# Nanobody variants against endodeoxyribonuclease RusA

The target is endodeoxyribonuclease RusA from Anaerococcus: MKLVLYGNPATKKNSMQIFKNPRTGQPFLTQSKRYKDYARDCGRQITGKYKKNIDYPINLKCVYYRKTKHRVDLTNLLAATCDILSDCGVIKDDNCKIVVSHDGSRVKYDKECPRVEIEIEKMNE

The starting nanobody, numbered sequentially along its chain: QLQLVESGGGLVQAGGSMRLSCAASRNIVDYNLGWHRQAPGKQRELVAKIIEVRPVYADSVKGRFTISRDNTKNTVYLQMNSLKVEDTAVYYCAAYEFLGDPVYWGQGTQVTVSS

Co-folded model of the target and the binder:
């Protein structure tokens, strides 16, 4: 199974820090809002043909094209994608009995078209 | 191997239009497709690409150039309108494999915009 999810890939971090502007006192939201917006946008792109509720062992290969060259952990990007695919019914669960590997996954750069290109391949496990 | 052959280049006056074509030797449905260009003394730069179904353009050509594909003819097009002298370059067709590498390139076609 192959699919593309457009949007600047976001990490799933539960560190909610409300930073206040010292001049105005206005709070700033952390990365959690960016992730939620990204995940919702991904959900709108995952159409019914991808909702296979996969329950067998797979390799989940993800090639991320980030909008900027800022550092990011590939493992955090992979965790976010696994949660999105599970929540949208592409995979039944993101545990190690289903997602057994991420072989070939990497981070790249594309300012003009940030996205993740995904290949799901059945494994003989 | 995927082979790409560009056509449609040549000499055109500023303000004019030109359409480039790129014929592929194999089915292009599973490829992302693009056009790059290289002006004298400059590095090759993206002009336009189609990622799956979404066209993407360099800022310098937005609103003037249109990329399209015809999967039944295994062909990708670049319609270039309102041409400027700075659009003068060798234009290369590109096919991108899904999930990164490799990229396949055509031999290039010269576009020359005269004032």
């Amino acid at each position: 199974m192959k699919l593309v999810l457009y949007g600047n890939p976001a990490t799933k971090k539960n560190s909610m820090q409300i930073f206040k502007n010292p001049r105005t006192g206005q709070p700033f939201l952390t990365q959690s809002k960016r992730y939620k917006d990204y995940a919702r946008d991904c959900g709108r792109q995952i159409t019914g043909k991808y909702k296979k509720n996969i329950d067998y062992p797979i390799n989940l290969k993800c090639v991320y094209y980030r909008k900027t060259k800022h550092r990011v952990d590939l493992t955090n990007l992979l965790a976010a994608t696994c949660d999105i695919l599970s929540d949208c019914g592409v995979i039944k669960d993101d545990n190690c009995k289903i997602v057994v590997s991420h072989d070939g996954s990497r981070v790249k750069y594309d300012k003009e078209c940030p996205r993740v290109e995904i290949e799901i391949e059945k494994m003989n496990e | 191997q995927l082979q790409l052959v560009e056509s449609g280049g040549g000499l055109v006056q500023a303000g004019g239009s030109m359409r480039l074509s790129c014929a592929a030797s194999r089915n292009i449905v599973d490829y992302n497709l693009g056009w790059h260009r290289q002006a004298p003394g400059k590095q090759r730069e993206l002009v336009a690409k189609i990622i799956e179904v979404r066209p993407v353009y360099a800022d310098s050509v937005k609103g003037r150039f249109t990329i399209s594909r015809d999967n039944t003819k295994n062909t990708v097009y670049l319609q270039m309108n309102s041409l400027k002298v700075e659009d003068t370059a060798v234009y290369y067709c590109a096919a991108y494999e899904f999930l990164g590498d490799p990229v396949y390139w055509g031999q290039g076609t010269q576009v020359t915009v005269s004032s």

Every structure and binding outcome here comes from computational prediction rather than measurement.

## Trial 1: p.Gly100Glu

My guess from the prediction is that p.Gly100Glu weakens binding. Gly100, in the binder's CDR3 loop, only grazes target Tyr65, Lys108 and Glu117. With glutamate there, the model cannot place the binder reliably. Crowding or repulsion from Glu117 could be responsible in this particular sequence.

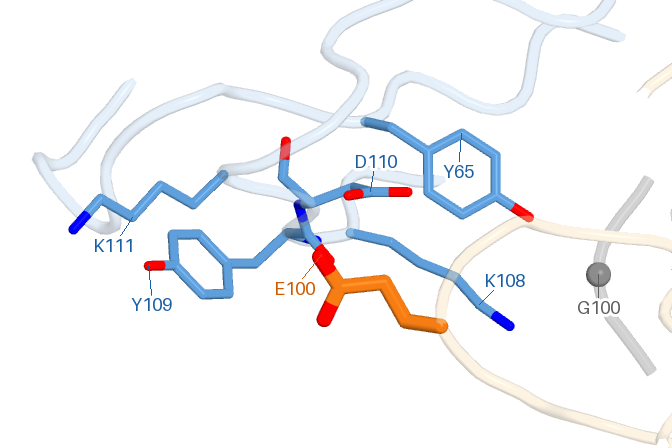
p.Gly100Glu overlaid on the parent pose, with the old residue gray, the new one orange and target Tyr65, Lys108 and Asp110 blue. The close-ups each come from a single predicted structure, whose polar contacts are dashed; only those that persist from model to model count as bonds in the text.

## Trial 2: p.Gly100Gln

For the p.Gly100Gln variant, the predicted strength of binding shrinks. Glutamine is about the size of glutamate but neutral, and it too leaves the docking uncertain. Charge alone therefore seems an insufficient explanation, and I suspect that this loop, as it currently sits, benefits from glycine's small size or flexibility.

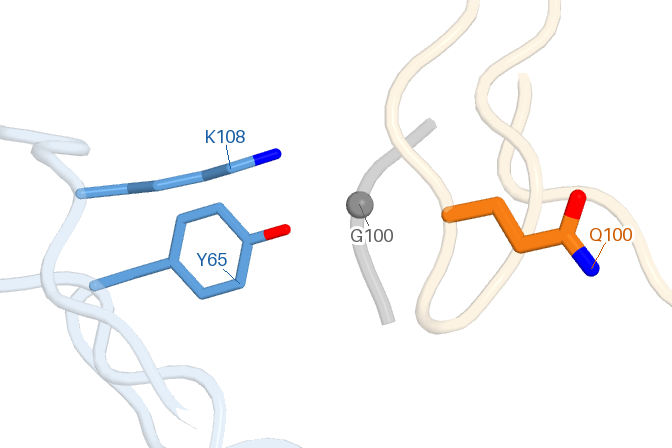
p.Gly100Gln beside target Tyr65 and Lys108.

## Trial 3: p.Lys49Asn/p.Val53Ile/p.Arg54Pro

Per the model, p.Lys49Asn/p.Val53Ile/p.Arg54Pro probably lowers affinity for the target. In the binder's CDR2, Lys49 forms a salt bridge with target Asp110, while Val53 brushes target Tyr6 and Arg54 rests against it. No dependable complex emerges for the variant. Asparagine gives up the charge pair and proline restricts the backbone, but the mutations' effects cannot be separated.

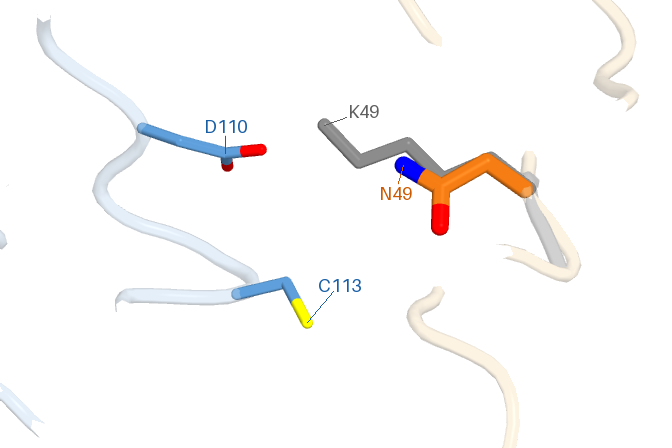
p.Lys49Asn overlaid on the parent pose near target Asp110 and Cys113.

## Trial 4: p.Ile51Val/p.Glu52Ser/p.Tyr96Gln

Going by the prediction, I expect p.Ile51Val/p.Glu52Ser/p.Tyr96Gln to strengthen binding greatly. In CDR2, Val51 keeps isoleucine's backbone hydrogen bond to target Tyr6 and its packing against Tyr6, Cys113 and Arg115. Binder Ser52 lies against target Val4, as glutamate did. In CDR3, Gln96 lightly touches target Tyr65 and Lys108, where tyrosine had no consistent contact.

Elsewhere, binder Leu99 and Gly100 gain backbone hydrogen bonds to target Lys61 and Lys108, respectively, while binder Phe98 loses contact with target Ile118. Smaller side chains may let the loops settle better, though no single mutation can take the credit. This variant becomes the parent sequence.

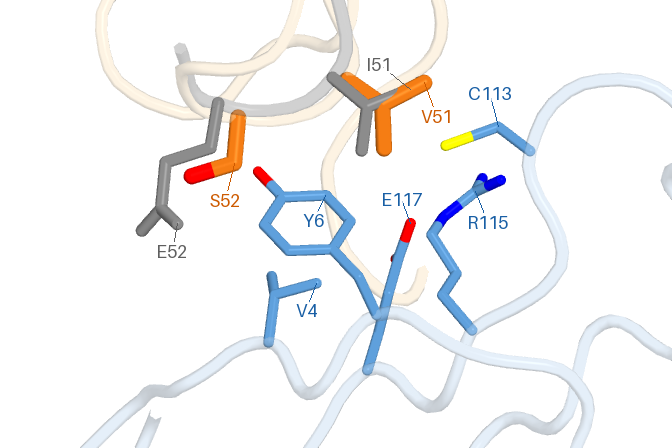
p.Ile51Val/p.Glu52Ser among target Val4, Tyr6, Cys113 and Arg115.

## Trial 5: p.Val51Tyr

For the p.Val51Tyr variant, computed binding strength falls sharply. Binder Val51 nestles among target Tyr6, Cys113 and Arg115, and with tyrosine the model finds no convincing arrangement. The space is probably too tight for an aromatic ring.

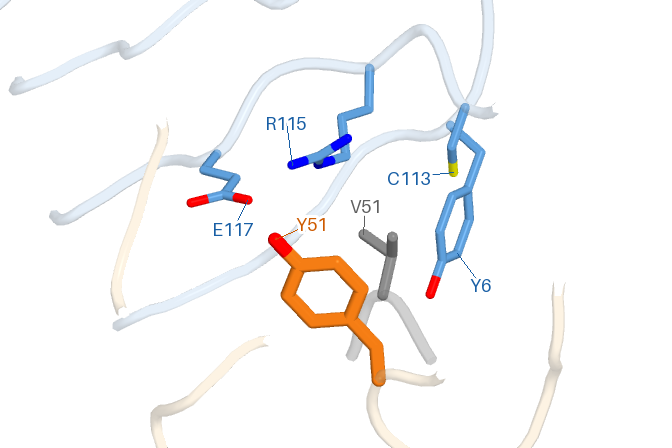
p.Val51Tyr overlaid on the parent pose by target Tyr6, Cys113 and Arg115.

## Trial 6: p.Gly100Glu

Per the model, p.Gly100Glu probably boosts affinity this time. Binder position 100 trades glycine's backbone hydrogen bond to target Lys108 for a salt bridge with target Lys61, and the mutation joins the parent sequence.

The same substitution was unfavorable in trial 1, so its effect depends on the mutations from trial 4. They may seat CDR3 so that glutamate can reach the lysine, which makes a good case for retesting substitutions after their surroundings change.

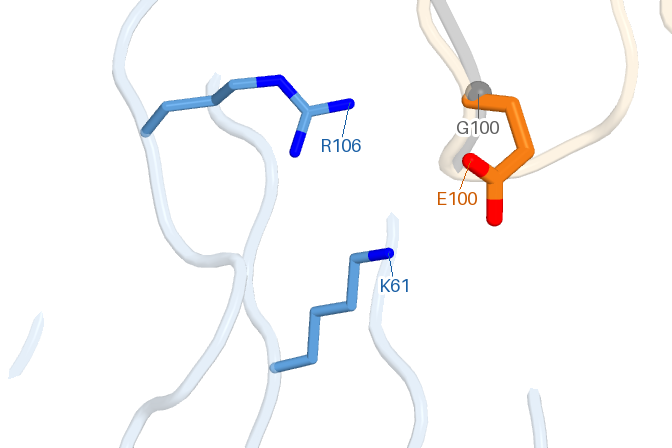
p.Gly100Glu with target Lys61 and Arg106.

## Trial 7: p.Lys49Arg/p.Val51Ile/p.Ser52Tyr

My reading of the prediction is that p.Lys49Arg/p.Val51Ile/p.Ser52Tyr weakens binding. Binder Arg49 preserves the salt bridge to target Asp110. Binder Ile51 keeps the backbone hydrogen bond to target Tyr6 but stops packing against it, while the new Tyr52 contacts target Val4 and Tyr6 and hydrogen-bonds to target Tyr50.

Binder Val53 also gains packing with target Tyr6, and binder Val56 loses it with target Glu112. The added bulk may shift CDR2 enough to outweigh the new contacts.

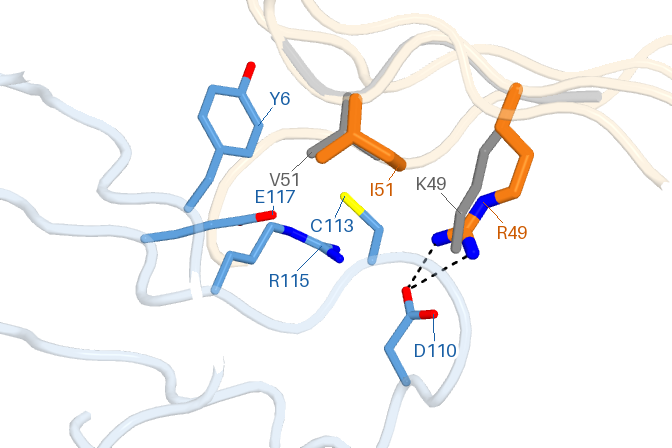
p.Lys49Arg/p.Val51Ile near target Tyr6, Asp110, Cys113 and Arg115.

## Trial 8: p.Leu99Tyr

For the p.Leu99Tyr variant, modelled binding strength shrinks substantially. Leu99 in CDR3 fits against target Lys2, Lys61, Val63, Glu117, Ile118 and Glu119. Tyrosine retains most of this and adds a hydrogen bond to the Ile118 backbone, but loses the Val63 contact and a backbone hydrogen bond to target Arg106. Binder Phe98 also parts from target Lys2. Leucine's branched, nonpolar shape seems to suit this patch better than a flat ring.

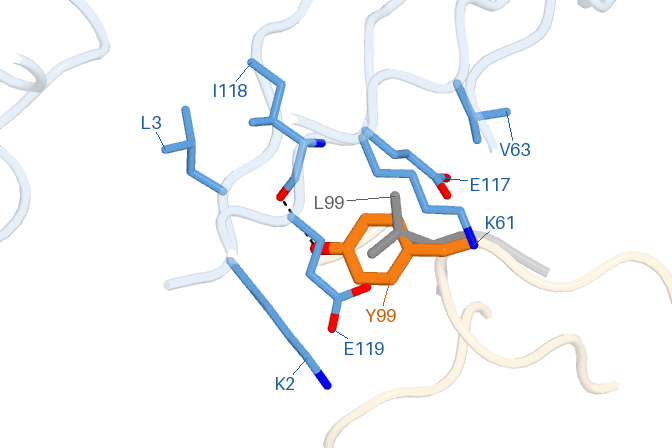
p.Leu99Tyr among target Lys2, Lys61, Val63 and Ile118.

## Trial 9: p.Lys49His

Per the model, p.Lys49His probably lowers affinity a great deal. Lysine's salt bridge with target Asp110 dwindles to a glancing contact, and binder Ser52 comes away from target Val4. Histidine is shorter and mostly neutral, so the lost charge pair likely costs more than is gained by easing repulsion from nearby target Arg115.

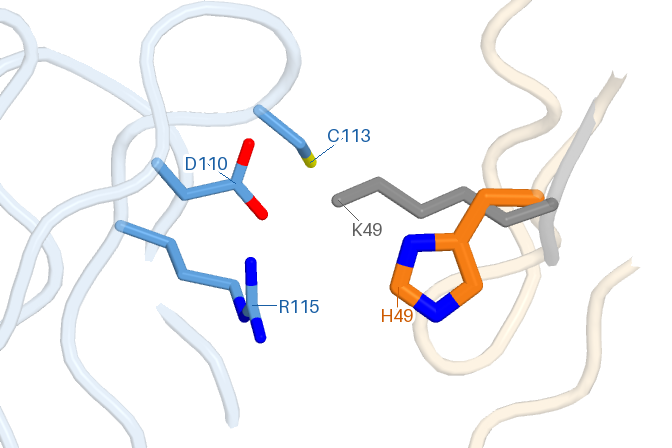
p.Lys49His beside target Asp110, Cys113 and Arg115.

## Trial 10: p.Leu99His

My guess, based on the model, is that p.Leu99His weakens binding severely. Histidine hydrogen-bonds to the backbone of target Glu117 and Ile118, but gives up leucine's packing with target Lys2 and Val63 and its backbone hydrogen bond to target Arg106. As with tyrosine, extra polar contacts apparently cannot replace the hydrophobic fit.

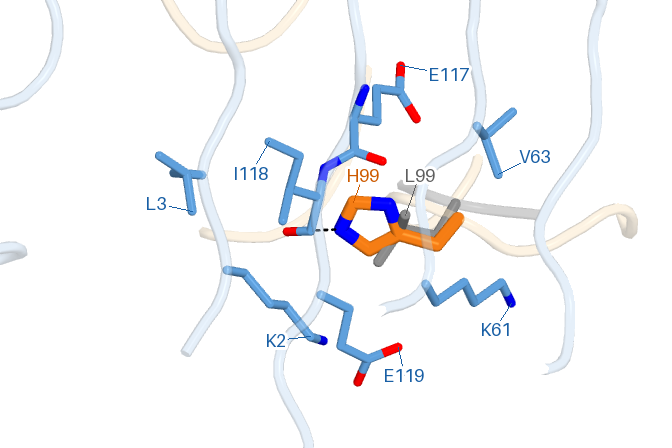
p.Leu99His with target Lys2, Val63, Glu117 and Ile118.

## Trial 11: p.Arg54Leu/p.Val56Lys/p.Asp101Tyr

For the p.Arg54Leu/p.Val56Lys/p.Asp101Tyr variant, expected binding strength drops steeply. In the parent sequence, Arg54 has packing and a backbone hydrogen bond with target Tyr6, Val56 leans on target Glu112 and Cys113, and binder Asp101 forms salt bridges with target Arg106 and Lys108. The variant has no trustworthy docking. Removing the acid is a plausible cause, but any of these mutations could contribute.

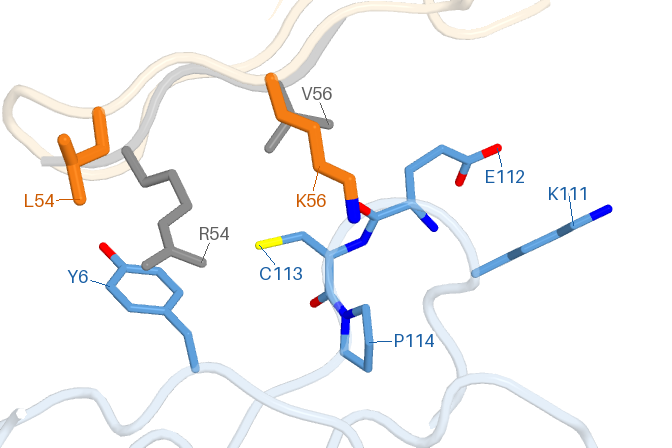
p.Arg54Leu/p.Val56Lys overlaid on the parent pose near target Tyr6, Glu112 and Cys113.

## Trial 12: p.Val51Ser

According to the model, p.Val51Ser probably cuts affinity heavily. The binder's placement becomes uncertain even though serine takes up less room than valine. Being small is evidently not enough, and I infer that valine's methyl groups supply useful packing against target Tyr6, Cys113 and Arg115.

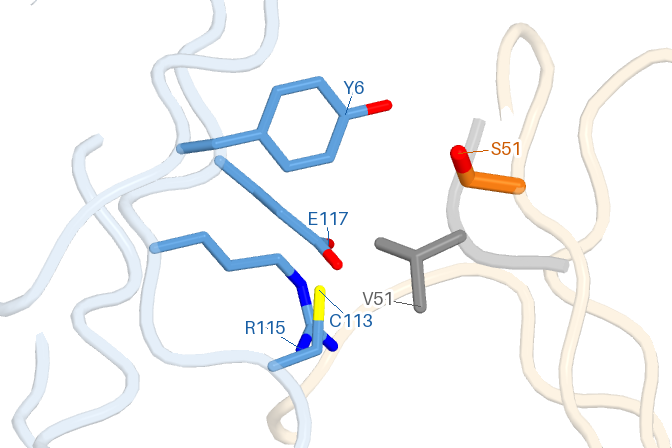
p.Val51Ser overlaid on the parent pose by target Tyr6, Cys113 and Arg115.

## Trial 13: p.Val51Leu

I take the prediction to mean that p.Val51Leu greatly weakens binding. Leucine keeps this binder position hydrophobic, yet the model no longer settles on a complex. It is longer than valine and branches farther from the backbone, so the niche beside target Tyr6 appears to select for shape as well.

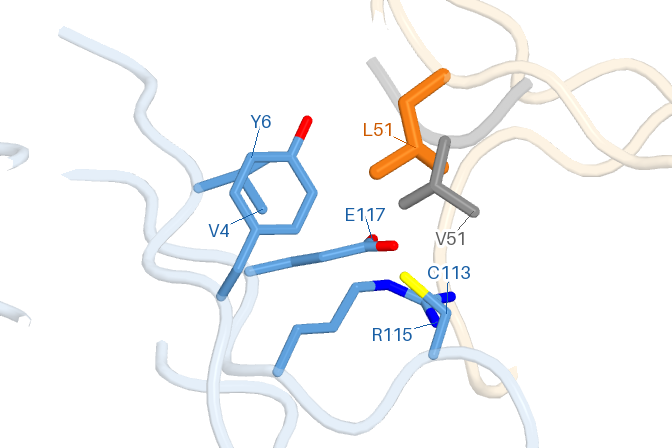
p.Val51Leu overlaid on the parent pose among target Val4, Tyr6, Cys113 and Arg115.

## Trial 14: p.Phe98Arg

For the p.Phe98Arg variant, the predicted strength of binding grows. Phe98 in CDR3 lies across target Lys2, Leu3, Val4 and Glu117, whereas arginine contacts only Glu117. A positive charge near that acid could help, but no salt bridge is modelled, so the contacts do not really explain the gain. Arg98 is carried into the parent sequence.

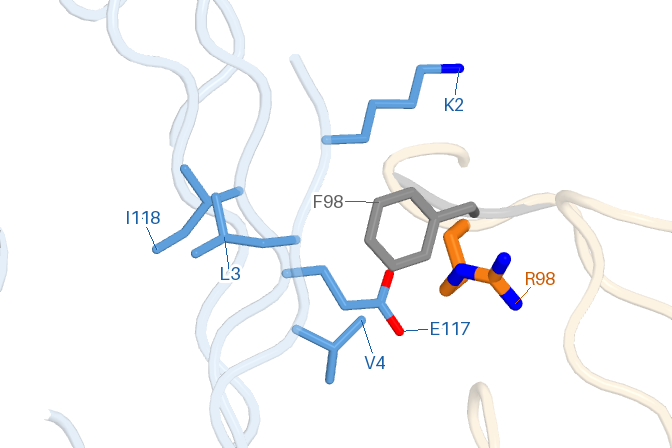
p.Phe98Arg alongside target Lys2, Leu3, Val4 and Glu117.

## Trial 15: p.Arg54Met/p.Leu99Gln/p.Glu100Gln

Per the model, p.Arg54Met/p.Leu99Gln/p.Glu100Gln probably lowers affinity drastically. These mutations replace the arginine lying on target Tyr6, put a polar group where leucine meets target Val63, and neutralize the partner of target Lys61. Each could hurt, and the resulting complex is too uncertain to show which matters most.

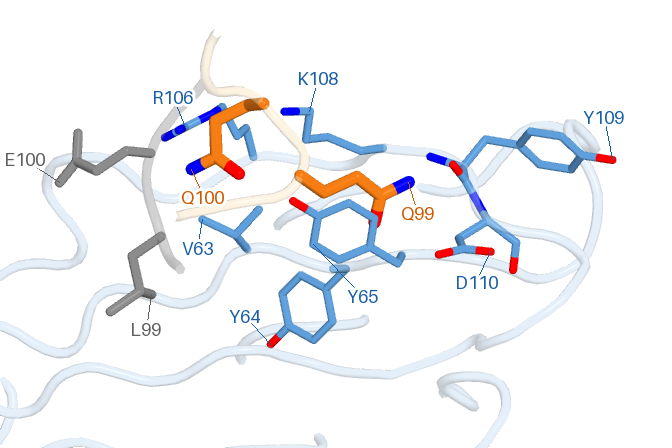
p.Leu99Gln/p.Glu100Gln overlaid on the parent pose near target Val63, Tyr65, Arg106 and Lys108.

## Trial 16: p.Asn32Lys

My guess from the computed result is that p.Asn32Lys makes binding much weaker. Asn32, in the binder's CDR1, hydrogen-bonds to target Glu117. Lysine might seem a natural partner for that acid, but no reliable binding mode appears. It may be too long for the space, or be repelled by target Arg115.

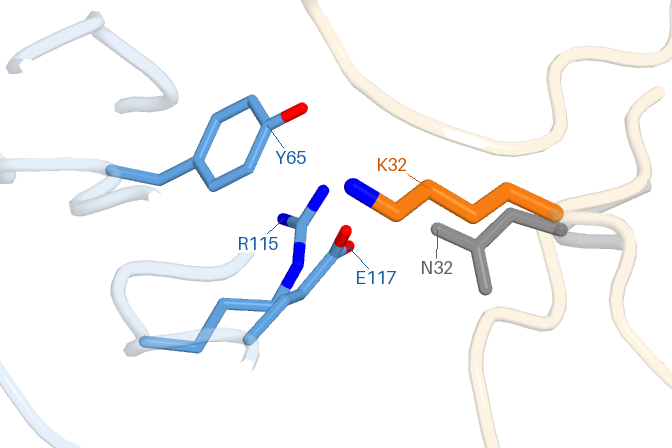
p.Asn32Lys overlaid on the parent pose beside target Tyr65, Arg115 and Glu117.

## Trial 17: p.Leu99Tyr

For p.Leu99Tyr, now alongside binder Arg98, predicted binding strength again shrinks sharply. Tyrosine preserves the backbone hydrogen bonds to target Lys61 and Glu117 and all of leucine's packing partners except target Val63. That loss also occurs in trials 8 and 10, which suggests that reaching Val63 matters.

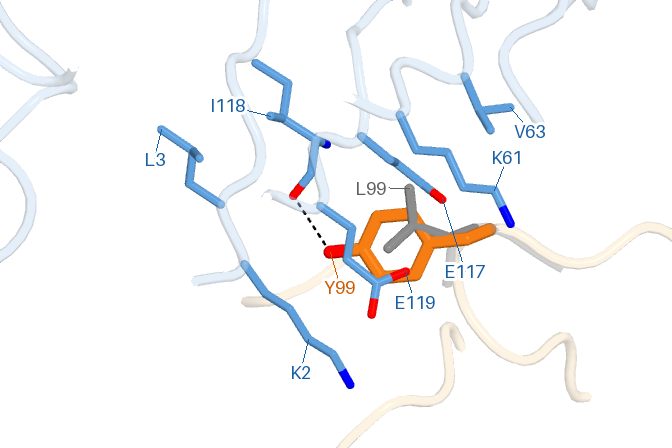
p.Leu99Tyr with target Lys61, Val63, Glu117 and Glu119.

## Trial 18: p.Arg54His

Per the model, p.Arg54His probably reduces affinity by a wide margin. Binder Arg54 rests on target Tyr6 and makes a backbone hydrogen bond to it, while histidine leaves the docking unresolved. Arginine's long, flexible, cationic side chain often suits aromatic rings, and a short imidazole may be unable to copy that fit.

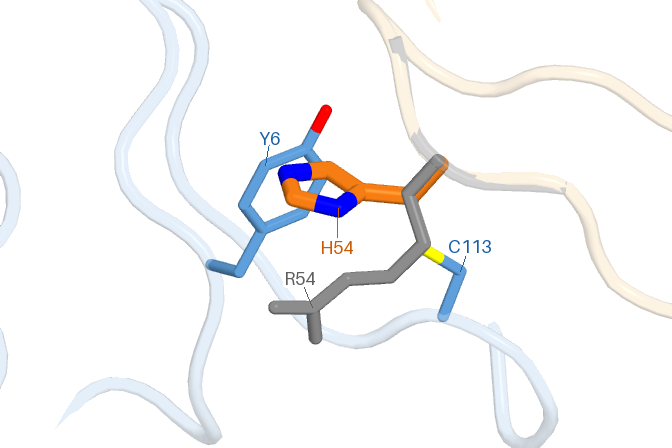
p.Arg54His overlaid on the parent pose near target Tyr6 and Cys113.

## The resulting design: p.Ile51Val/p.Glu52Ser/p.Tyr96Gln/p.Phe98Arg/p.Gly100Glu

The best design combines the mutations from trials 4, 6 and 14. Its interface is modelled with confidence, and it is predicted to bind far better than the starting nanobody.

Its sequence: QLQLVESGGGLVQAGGSMRLSCAASRNIVDYNLGWHRQAPGKQRELVAKIVSVRPVYADSVKGRFTISRDNTKNTVYLQMNSLKVEDTAVYYCAAQERLEDPVYWGQGTQVTVSS

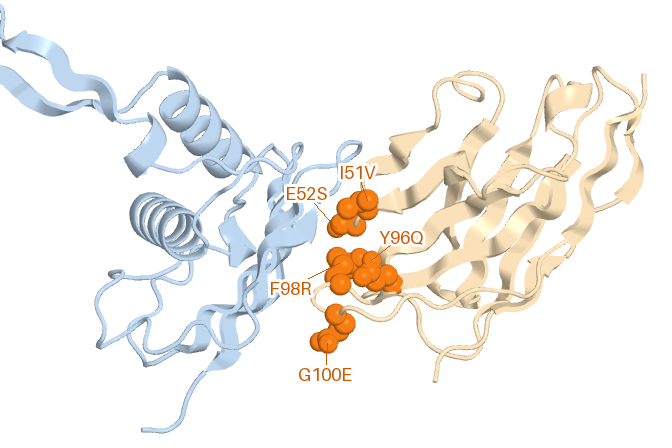
The whole final complex, with the target pale blue, the binder pale orange and side chains that differ from the start as orange spheres.

## What this target wants from a binder

In CDR2, the predictions favor backbone hydrogen bonds from binder positions 51, 53 and 54 to target Tyr6. Position 51 does best with compact, beta-branched valine, and position 54 with arginine. A long, positive side chain at binder position 49 pairs with target Asp110, while binder Ser52 and Val56 supply packing around them.

In CDR3, they favor leucine at 99, reaching target Val63, followed by acids at 100 and 101 that meet target Lys61, Arg106 and Lys108. Binder Glu100 helps only in the background carrying Val51, Ser52 and Gln96. Arginine is preferred to phenylalanine at binder position 98, and CDR1 contributes through Asn32 to target Glu117 and an Asp30 salt bridge to target Lys2.

The predictions argue against tyrosine, leucine or serine at binder position 51, polar rings at 99, histidine at 49 or 54, and lysine at 32. Added hydrogen bonds do not appear to make up for a side chain that fits less well.